Interviewer: The target is a DUF3194 domain-containing protein from a Candidatus Bathyarchaeota archaeon: MTERRTSLSALTYEELERICDIAEEAARKYIVSKVPKEGISDLTISVSLESSESLNINVDVEVRLSPIYGNVNVKELVRGSVKAAFKAVEKHLSSIRRMSHEQCGVHTKN

The starting nanobody, numbered sequentially, is: QVQLQESGGGLVQAGGSLRLSCAASGGTIIPFDMAWFRQAPGKAREFAAGINRNGDSTDYEDSVKGRFTISRDNAKNTMYLQMNSLKPEDTAVYYCAAFALVYDEEEGRITLKNYWGKGTQVTVSS

Structure prediction before any mutation:
């Protein structure tokens, strides 16, 4: 199967892209719920997928705040945003139908 | 890890019934949502029925609703598909599958674990 997909490669490209979007949206929404946009000097949310014997979704958040928000705990803000991403992805994948959708053939890139 | 083995397939006349079993080894099915998929010759594998890990939520493809019943027995480490009122269109290889979503808080990682059986043939003759 390397070009025959494992069970994880059964997800369509659209579903994988949707999962990444959901994780990013949830993390971003969490952060702006705690600090207004003008208080955020830099925000990078990286969502990456690793597909081998399992599908791994990695969420990495880096945030810099303007000095007027120096009392905000950035470590806690980041932790909360990653948790929000996990919960949103979990909710999206709660449908057994979605987690088990299979692509026909080997036809996406690779 | 978990290995899944289907059984109970075979040849049956239209209108008949079959009960498929999916026995797990190498681990327990308790943490897994589980499903049956089927693949007819020349077609894509399609979802037929699913059951959540608690056994209290089920879902069915429209073409099998009212005819198929999915169930699980965690104590026997086995999932079942009761297939009634079988039609020639139900002819396919039936696969069982198990899925779990795991969160690693330390790594900020979400892992989707899936396992598939090798399939059992169901043939419905007229």
């Amino acid at each position: 199967m390397t070009e025959r997909r494992t069970s994880l490669s059964a997800l369509t490209y659209e579903e994988l892209e949707r999962i990444c979007d959901i994780a990013e949206e949830a993390a971003r929404k969490y952060i702006v719920s705690k600090v207004p946009k003008e208080g955020i000097s830099d925000l990078t949310i990286s969502v990456s997928l690793e597909s081998s014997e399992s599908l791994n979704i990695n969420v990495d958040v880096e945030v810099r705040l303007s000095p007027i928000y120096g009392n905000v705990n950035v470590k806690e803000l980041v932790r909360g945003s990653v948790k929000a991403a996990f919960k949103a992805v979990e909710k999206h994948l709660s449908s057994i139908r979605r987690m088990s959708h299979e692509q026909c053939g080997v036809h996406t890139k690779n | 890890q978990v290995q899944l083995q289907e059984s109970g397939g075979g040849l049956v006349q239209a209108g008949g019934s079959l009960r498929l079993s999916c026995a797990a080894s190498g681990g327990t099915i308790i943490p897994f949502d589980m499903a049956w998929f089927r693949q007819a010759p020349g077609k894509a594998r399609e979802f037929a029925a699913g059951i959540n890990r608690n056994g209290d939520s089920t879902d069915y493809e429209d073409s099998v609703k009212g005819r198929f019943t999915i169930s699980r027995d965690n104590a026997k480490n086995t999932m079942y598909l009761q297939m009634n009122s079988l039609k020639p269109e139900d002819t396919a290889v039936y696969y069982c599958a198990a899925f779990a979503l795991v969160y690693d808080e330390e790594e900020g990682r979400i892992t989707l674990k899936n396992y598939w059986g090798k399939g059992t043939q169901v043939t419905v003759s007229s």

Designer: Every structure and outcome here comes from computational prediction, with nothing measured in an assay.

Interviewer: Consider D33L/D59K. Does it raise, lower or preserve predicted binding?

Designer: It roughly preserves it, so the parent stays. Binder D33 and D59 contact target I96 and R97; their replacements both pack against target M99 in a shifted pose. Two salt bridges to target R97 disappear, while binder E105 gains one to target R79, perhaps compensating.

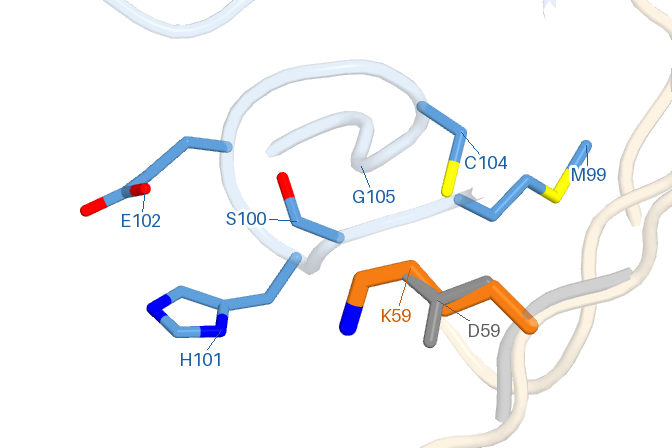
D59K near target M99, S100 and H101, with the old binder overlaid on the new pose (old side chain gray, new orange, target blue). In every panel, a dashed line is a polar contact in that particular model; the text follows the consensus of the predictions, so the two can differ.

Interviewer: Briefly: L101V/V102S/I110F and binding?

Designer: The prediction worsens. In the parent's CDR3, L101 lies against target E90 and L93, V102 grazes target F86, and I110 packs on F86 while pairing backbones with target I57. The variant has no reliable pose, so the cause is unclear.

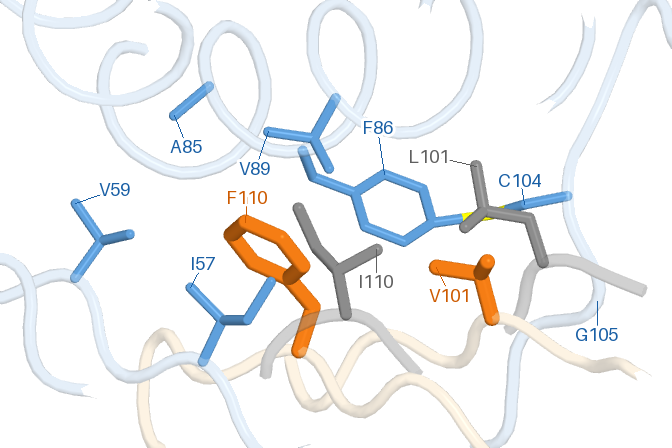
I110F and L101V near target I57, F86 and V89.

Interviewer: Should Y103R/R109A/N114Y make this binder stickier?

Designer: No, it is predicted to be less sticky. The edits remove a ring resting on target F86, an arginine hydrogen-bonded to target N58, and an asparagine brushing target L8. The model cannot place this variant confidently, leaving no new contacts to interpret.

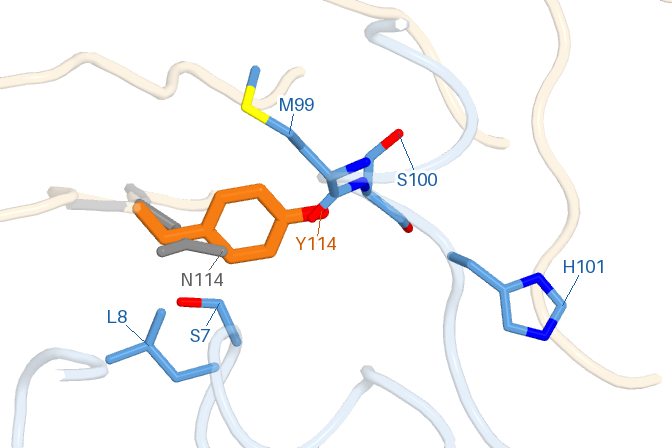
N114Y near target S7 and L8, with the variant overlaid on the parent's pose.

Interviewer: Does Y103L/R109V/N114D leave predicted binding unchanged?

Designer: No, it rises sharply, and this becomes the parent. The pose shifts, and binder L103 packs against target K83 as well as F86. V109 keeps the contact with target N56 but loses the hydrogen bond to N58, while D114 only skims target S7. Leucine may suit that helix face, and valine favors strands, but neither can take sole credit.

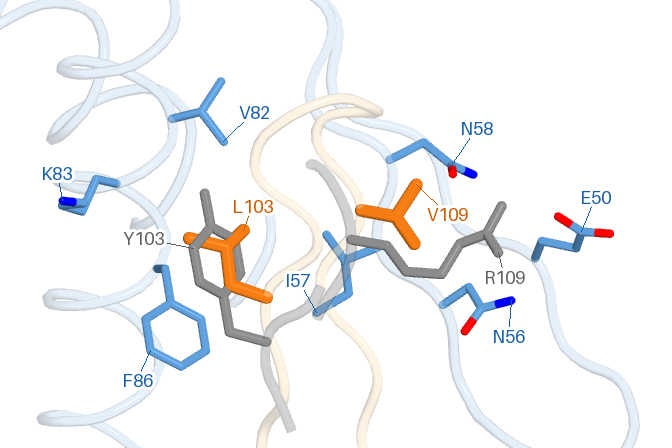
Y103L and R109V near target N56, N58, K83 and F86.

Interviewer: Consider V109P/I110L/T111V. Which way does predicted binding move?

Designer: Down. Binder L110 keeps its backbone bond to target I57 and reaches target V89 and E90, but P109 loosens contact with target N56, and V111 cannot make threonine's hydrogen bond to it. Proline may fit poorly in this strand-like stretch, and the shifted pose also pulls binder L101 off target F86 and V89.

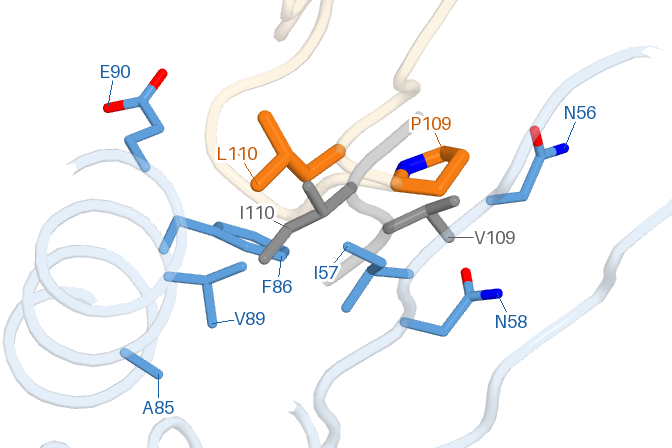
I110L and V109P near target N56, I57 and F86.

Interviewer: Briefly: D59N/L103Y/T111S?

Designer: They impair predicted binding. Binder S111 still bonds to target N56, and Y103 adds contact with target V82. However, neutral N59 gives up the salt bridge to target R97, and binder E105 loses its bridge to target K83 as the pose moves. Those lost charge pairs may outweigh the extra packing.

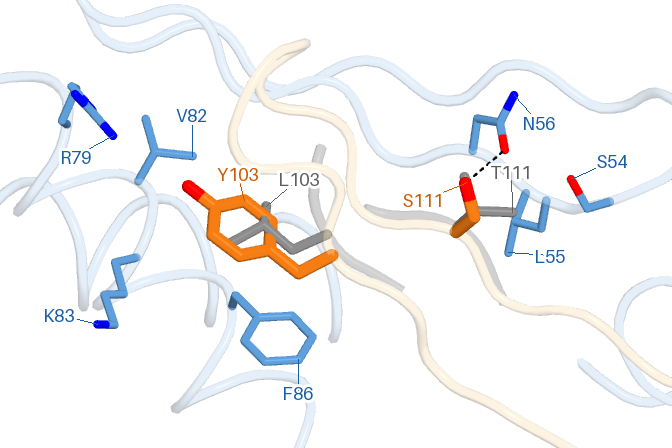
L103Y and T111S near target N56, V82, K83 and F86.

Interviewer: Is F32L/F99A/G108S expected to be stickier?

Designer: Yes, much stickier in the model, and it becomes the parent. Binder L32 packs against target L93, where phenylalanine had no steady partner. Position 99 trades target I96 for L8 and S9, and S108 adds packing on target V82 while keeping the backbone bond to target V59. Removing two bulky rings may let the binder settle differently, with its A35 now reaching target L8.

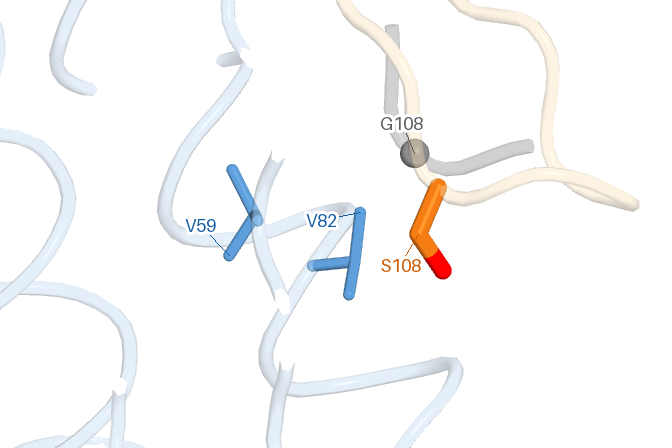
G108S beside target V59 and V82.

Interviewer: Does T28I/S108D leave binding unchanged?

Designer: Yes, the prediction is about level, and the parent stays. Binder residue 28 touches target F86 either way, and D108 keeps serine's contacts with target V59 and V82. A backbone hydrogen bond needs no particular side chain, which may explain the tolerance.

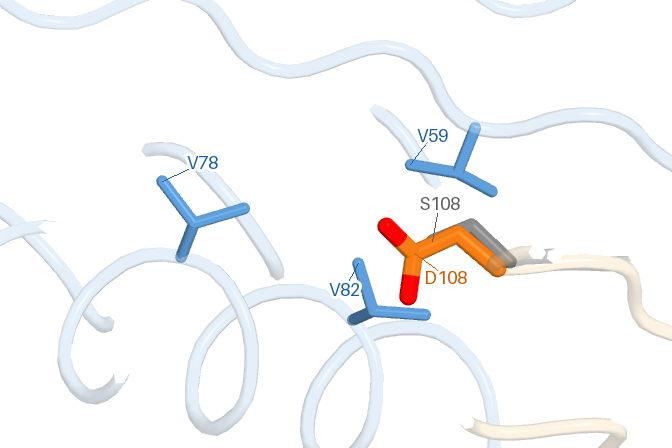
S108D near target V59, V78 and V82.

Interviewer: Consider I30N/D33Q/K113S. Higher, lower or similar predicted binding?

Designer: Far lower. In CDR1, polar N30 loses isoleucine's packing on target F86 and E90, and neutral Q33 loses the salt bridge that D33 now makes with target R97. Binder S113 retains little contact with target S54. The pose shifts, and new contacts elsewhere apparently cannot compensate.

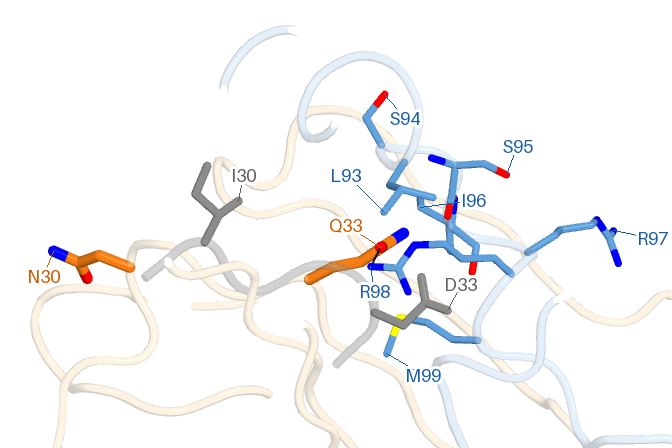
D33Q and I30N near target L93, R97 and M99.

Interviewer: Briefly: L103Y/S108G/D114N and binding?

Designer: Predicted binding falls steeply. In this parent, D114 hydrogen-bonds to target S7 and S9 and to the backbone of L8 and S9; N114 keeps only packing on L8. A carboxylate may suit that cluster of donors better than an amide. But binder Y103 also slips from target K83, and G108 from V82, so the blame may be shared.

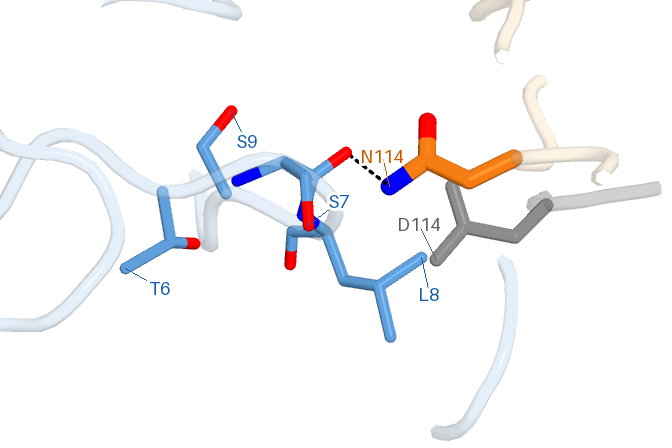
D114N beside target S7, L8 and S9.

Interviewer: Would D33Y/S108Y/T111W make it stickier?

Designer: No, the model makes it far less sticky. Binder Y108 extends to target V78 and R79, and Y33 finds target L8 and R98. Yet Y33 forfeits the salt bridge to target R97, and W111 exchanges a hydrogen bond to target N56 for packing. Added aromatic surface seems a poor trade here.

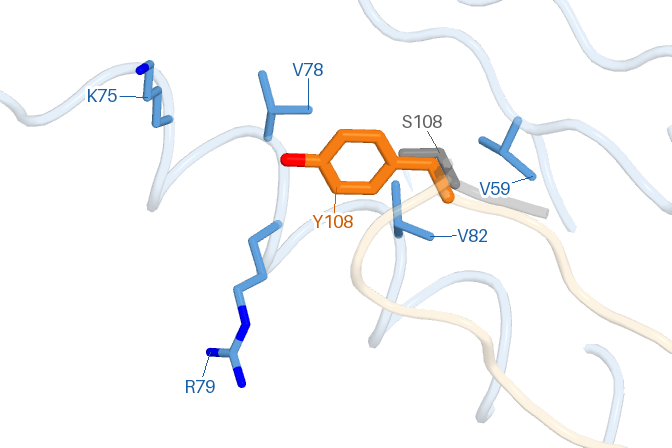
S108Y near target V59, V78, R79 and V82.

Interviewer: Does D33A/L112Q leave predicted binding unchanged?

Designer: No, it drops a long way. Binder A33 cannot pair with target R97 and scarcely reaches M99. Q112 keeps the backbone bond to target L55 but moves from S9 and L11 to L8, S54 and L55. Placing a polar amide among leucines could be costly, as could losing the charge pair.

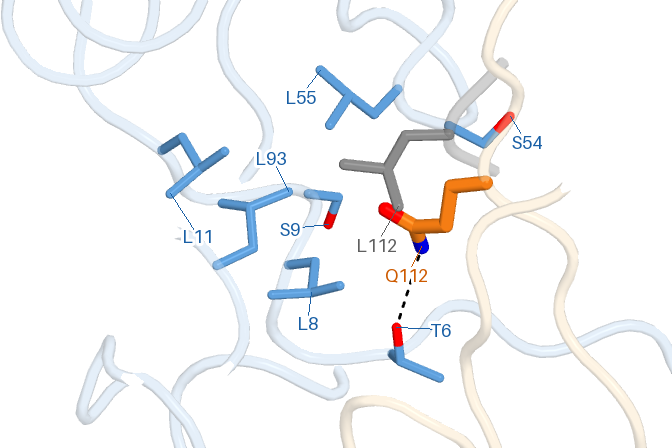
L112Q near target L8, L11 and L55.

Interviewer: Consider A100I/V102T. What happens to predicted binding?

Designer: It rises, and both edits carry forward. The contacts don't explain why: binder position 100 has no steady target partner before or after, 102 still only brushes target F86, and binder L101 loses contact with target L93. An effect on CDR3's shape is possible.

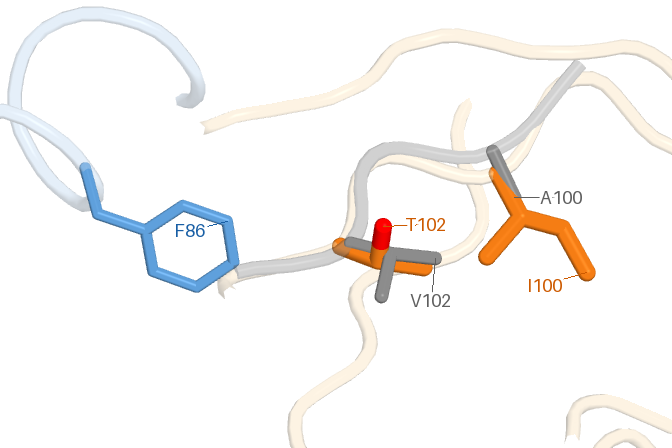
V102T and A100I with target F86.

Interviewer: Briefly: D33N/D114H?

Designer: The binding prediction is poorer. Binder N33 keeps target M99 but loses the bridge to R97, and H114 abandons target S7 through S9. Both new side chains hydrogen-bond to target Q103 instead, apparently a weaker arrangement than the two aspartates provide.

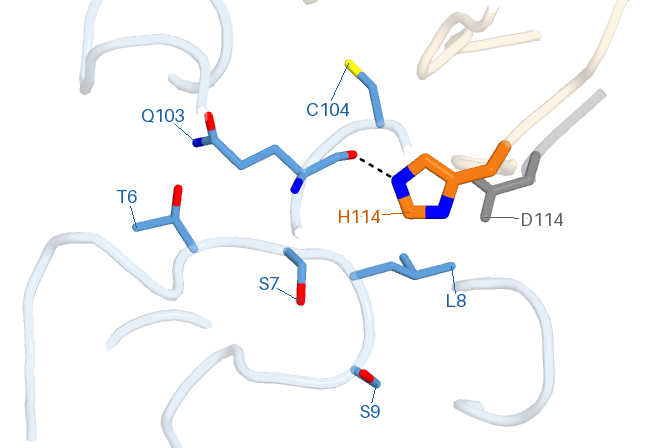
D114H with target S7, L8, S9, Q103 and C104.

Interviewer: Is D33S/I51L/L112I stickier in the model?

Designer: No, less sticky. Binder S33 replaces the salt bridge to target R97 with a hydrogen bond to the backbone of R98, while position 51 stays marginal. I112 still pairs with target L55 but leaves S9 and L11 for L93. The pose shifts and CDR1 loses target F86, so keeping 112 hydrophobic does not by itself preserve the fit.

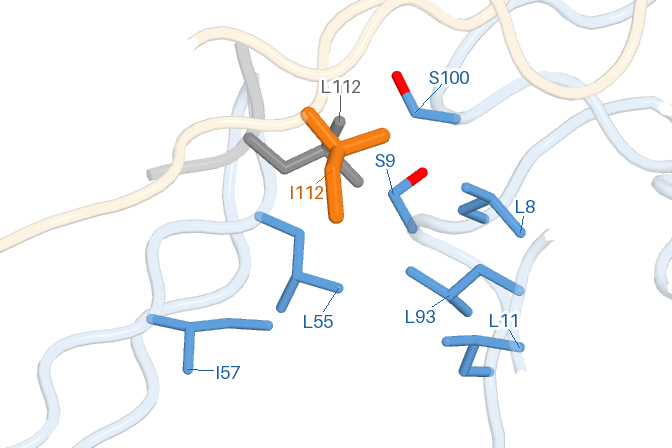
L112I near target L11, L55 and L93.

Interviewer: Does N54L/A99R/S108G leave binding unchanged?

Designer: No, predicted binding goes down. In CDR2, L54 cannot make asparagine's hydrogen bond to the backbone of target S94, and in CDR3, G108 loses target V82. Binder R99 bonds to the backbone of target S9 but brings positive charge close to target R97, which may repel it.

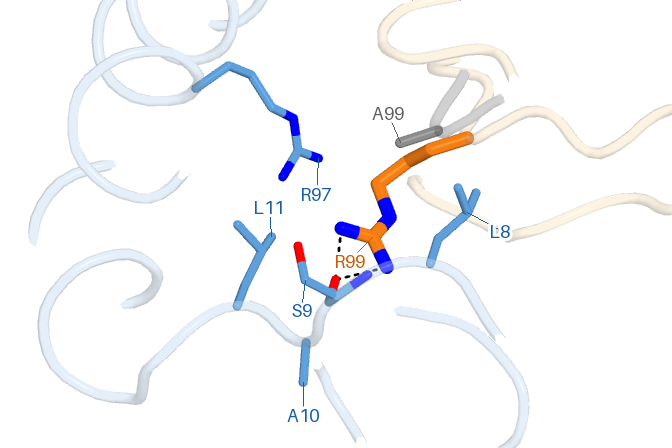
A99R near target L8, S9 and R97.

Interviewer: Consider R53A/T111V. Does predicted binding rise, fall or hold?

Designer: It roughly holds, and the parent stays. Binder A53 still touches target S94 but loses the salt bridge to E90, and V111 loses the hydrogen bond to target N56. Both interactions seem dispensable here, which casts suspicion on the other two edits in V109P/I110L/T111V, though that candidate has a different parent.

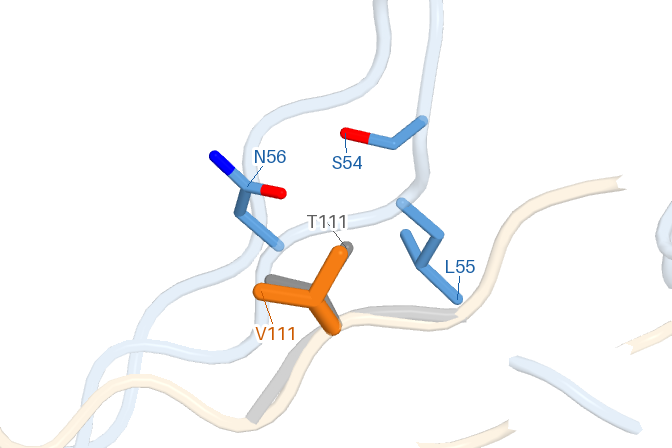
T111V beside target S54, L55 and N56.

Interviewer: Briefly: N54L/A99R/L103Y and binding?

Designer: They reduce predicted binding. Binder Y103 keeps leucine's partners, target K83 and F86, while L54 swaps its hydrogen bond for packing around target S94. R99 again bonds to target S9, but the pose shifts, separating binder D33 from target R97 and A35 from L8. Both candidates with N54L/A99R fall, implicating that pair without distinguishing its members.

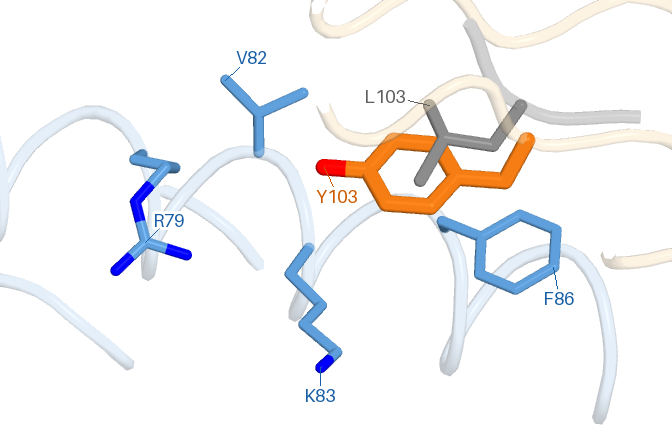
L103Y near target V82, K83 and F86.

Interviewer: Which design comes out best overall?

Designer: The one combining Y103L/R109V/N114D, F32L/F99A/G108S and A100I/V102T, with a confident modelled interface and far better predicted binding than the start: QVQLQESGGGLVQAGGSLRLSCAASGGTIIPLDMAWFRQAPGKAREFAAGINRNGDSTDYEDSVKGRFTISRDNAKNTMYLQMNSLKPEDTAVYYCAAAILTLDEEESVITLKDYWGKGTQVTVSS

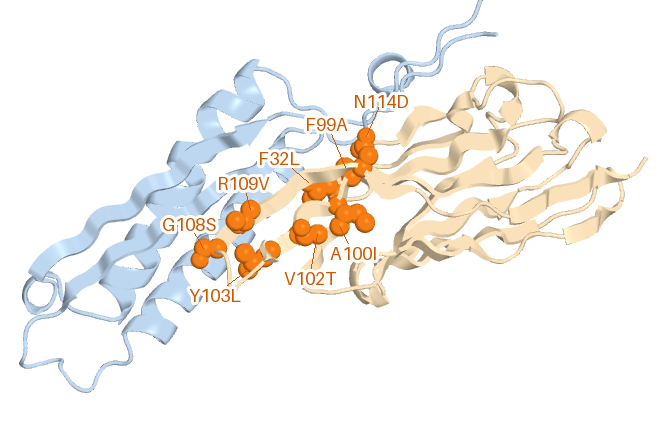
The final complex, with the target pale blue, the binder pale orange and side chains differing from the start as orange spheres.

Interviewer: What does this target want from a binder?

Designer: The predictions favor a CDR3 whose backbone at 108, 110 and 112 pairs with the target strand at V59, I57 and L55. They also favor aliphatic side chains against the target helix from K83 to L93, supplied by binder I30, L32, L101, L103 and I110. Near the target's N-terminal loop, they favor a small residue at binder 99, leucine at 112 and aspartate at 114 to accept hydrogen bonds. In the final pose, binder D33 pairs with target R97, and N54 bonds to the backbone of target S94.

Binder positions 28, 53 and 111 tolerate some change, and 108 accepts serine or aspartate. The predictions discourage polar residues at 30 or 112, proline at 109, a return to tyrosine at 103, arginine at 99, and removing either aspartate at 33 or 114 from this pose. Since the edits always come in groups, each preference remains an inference.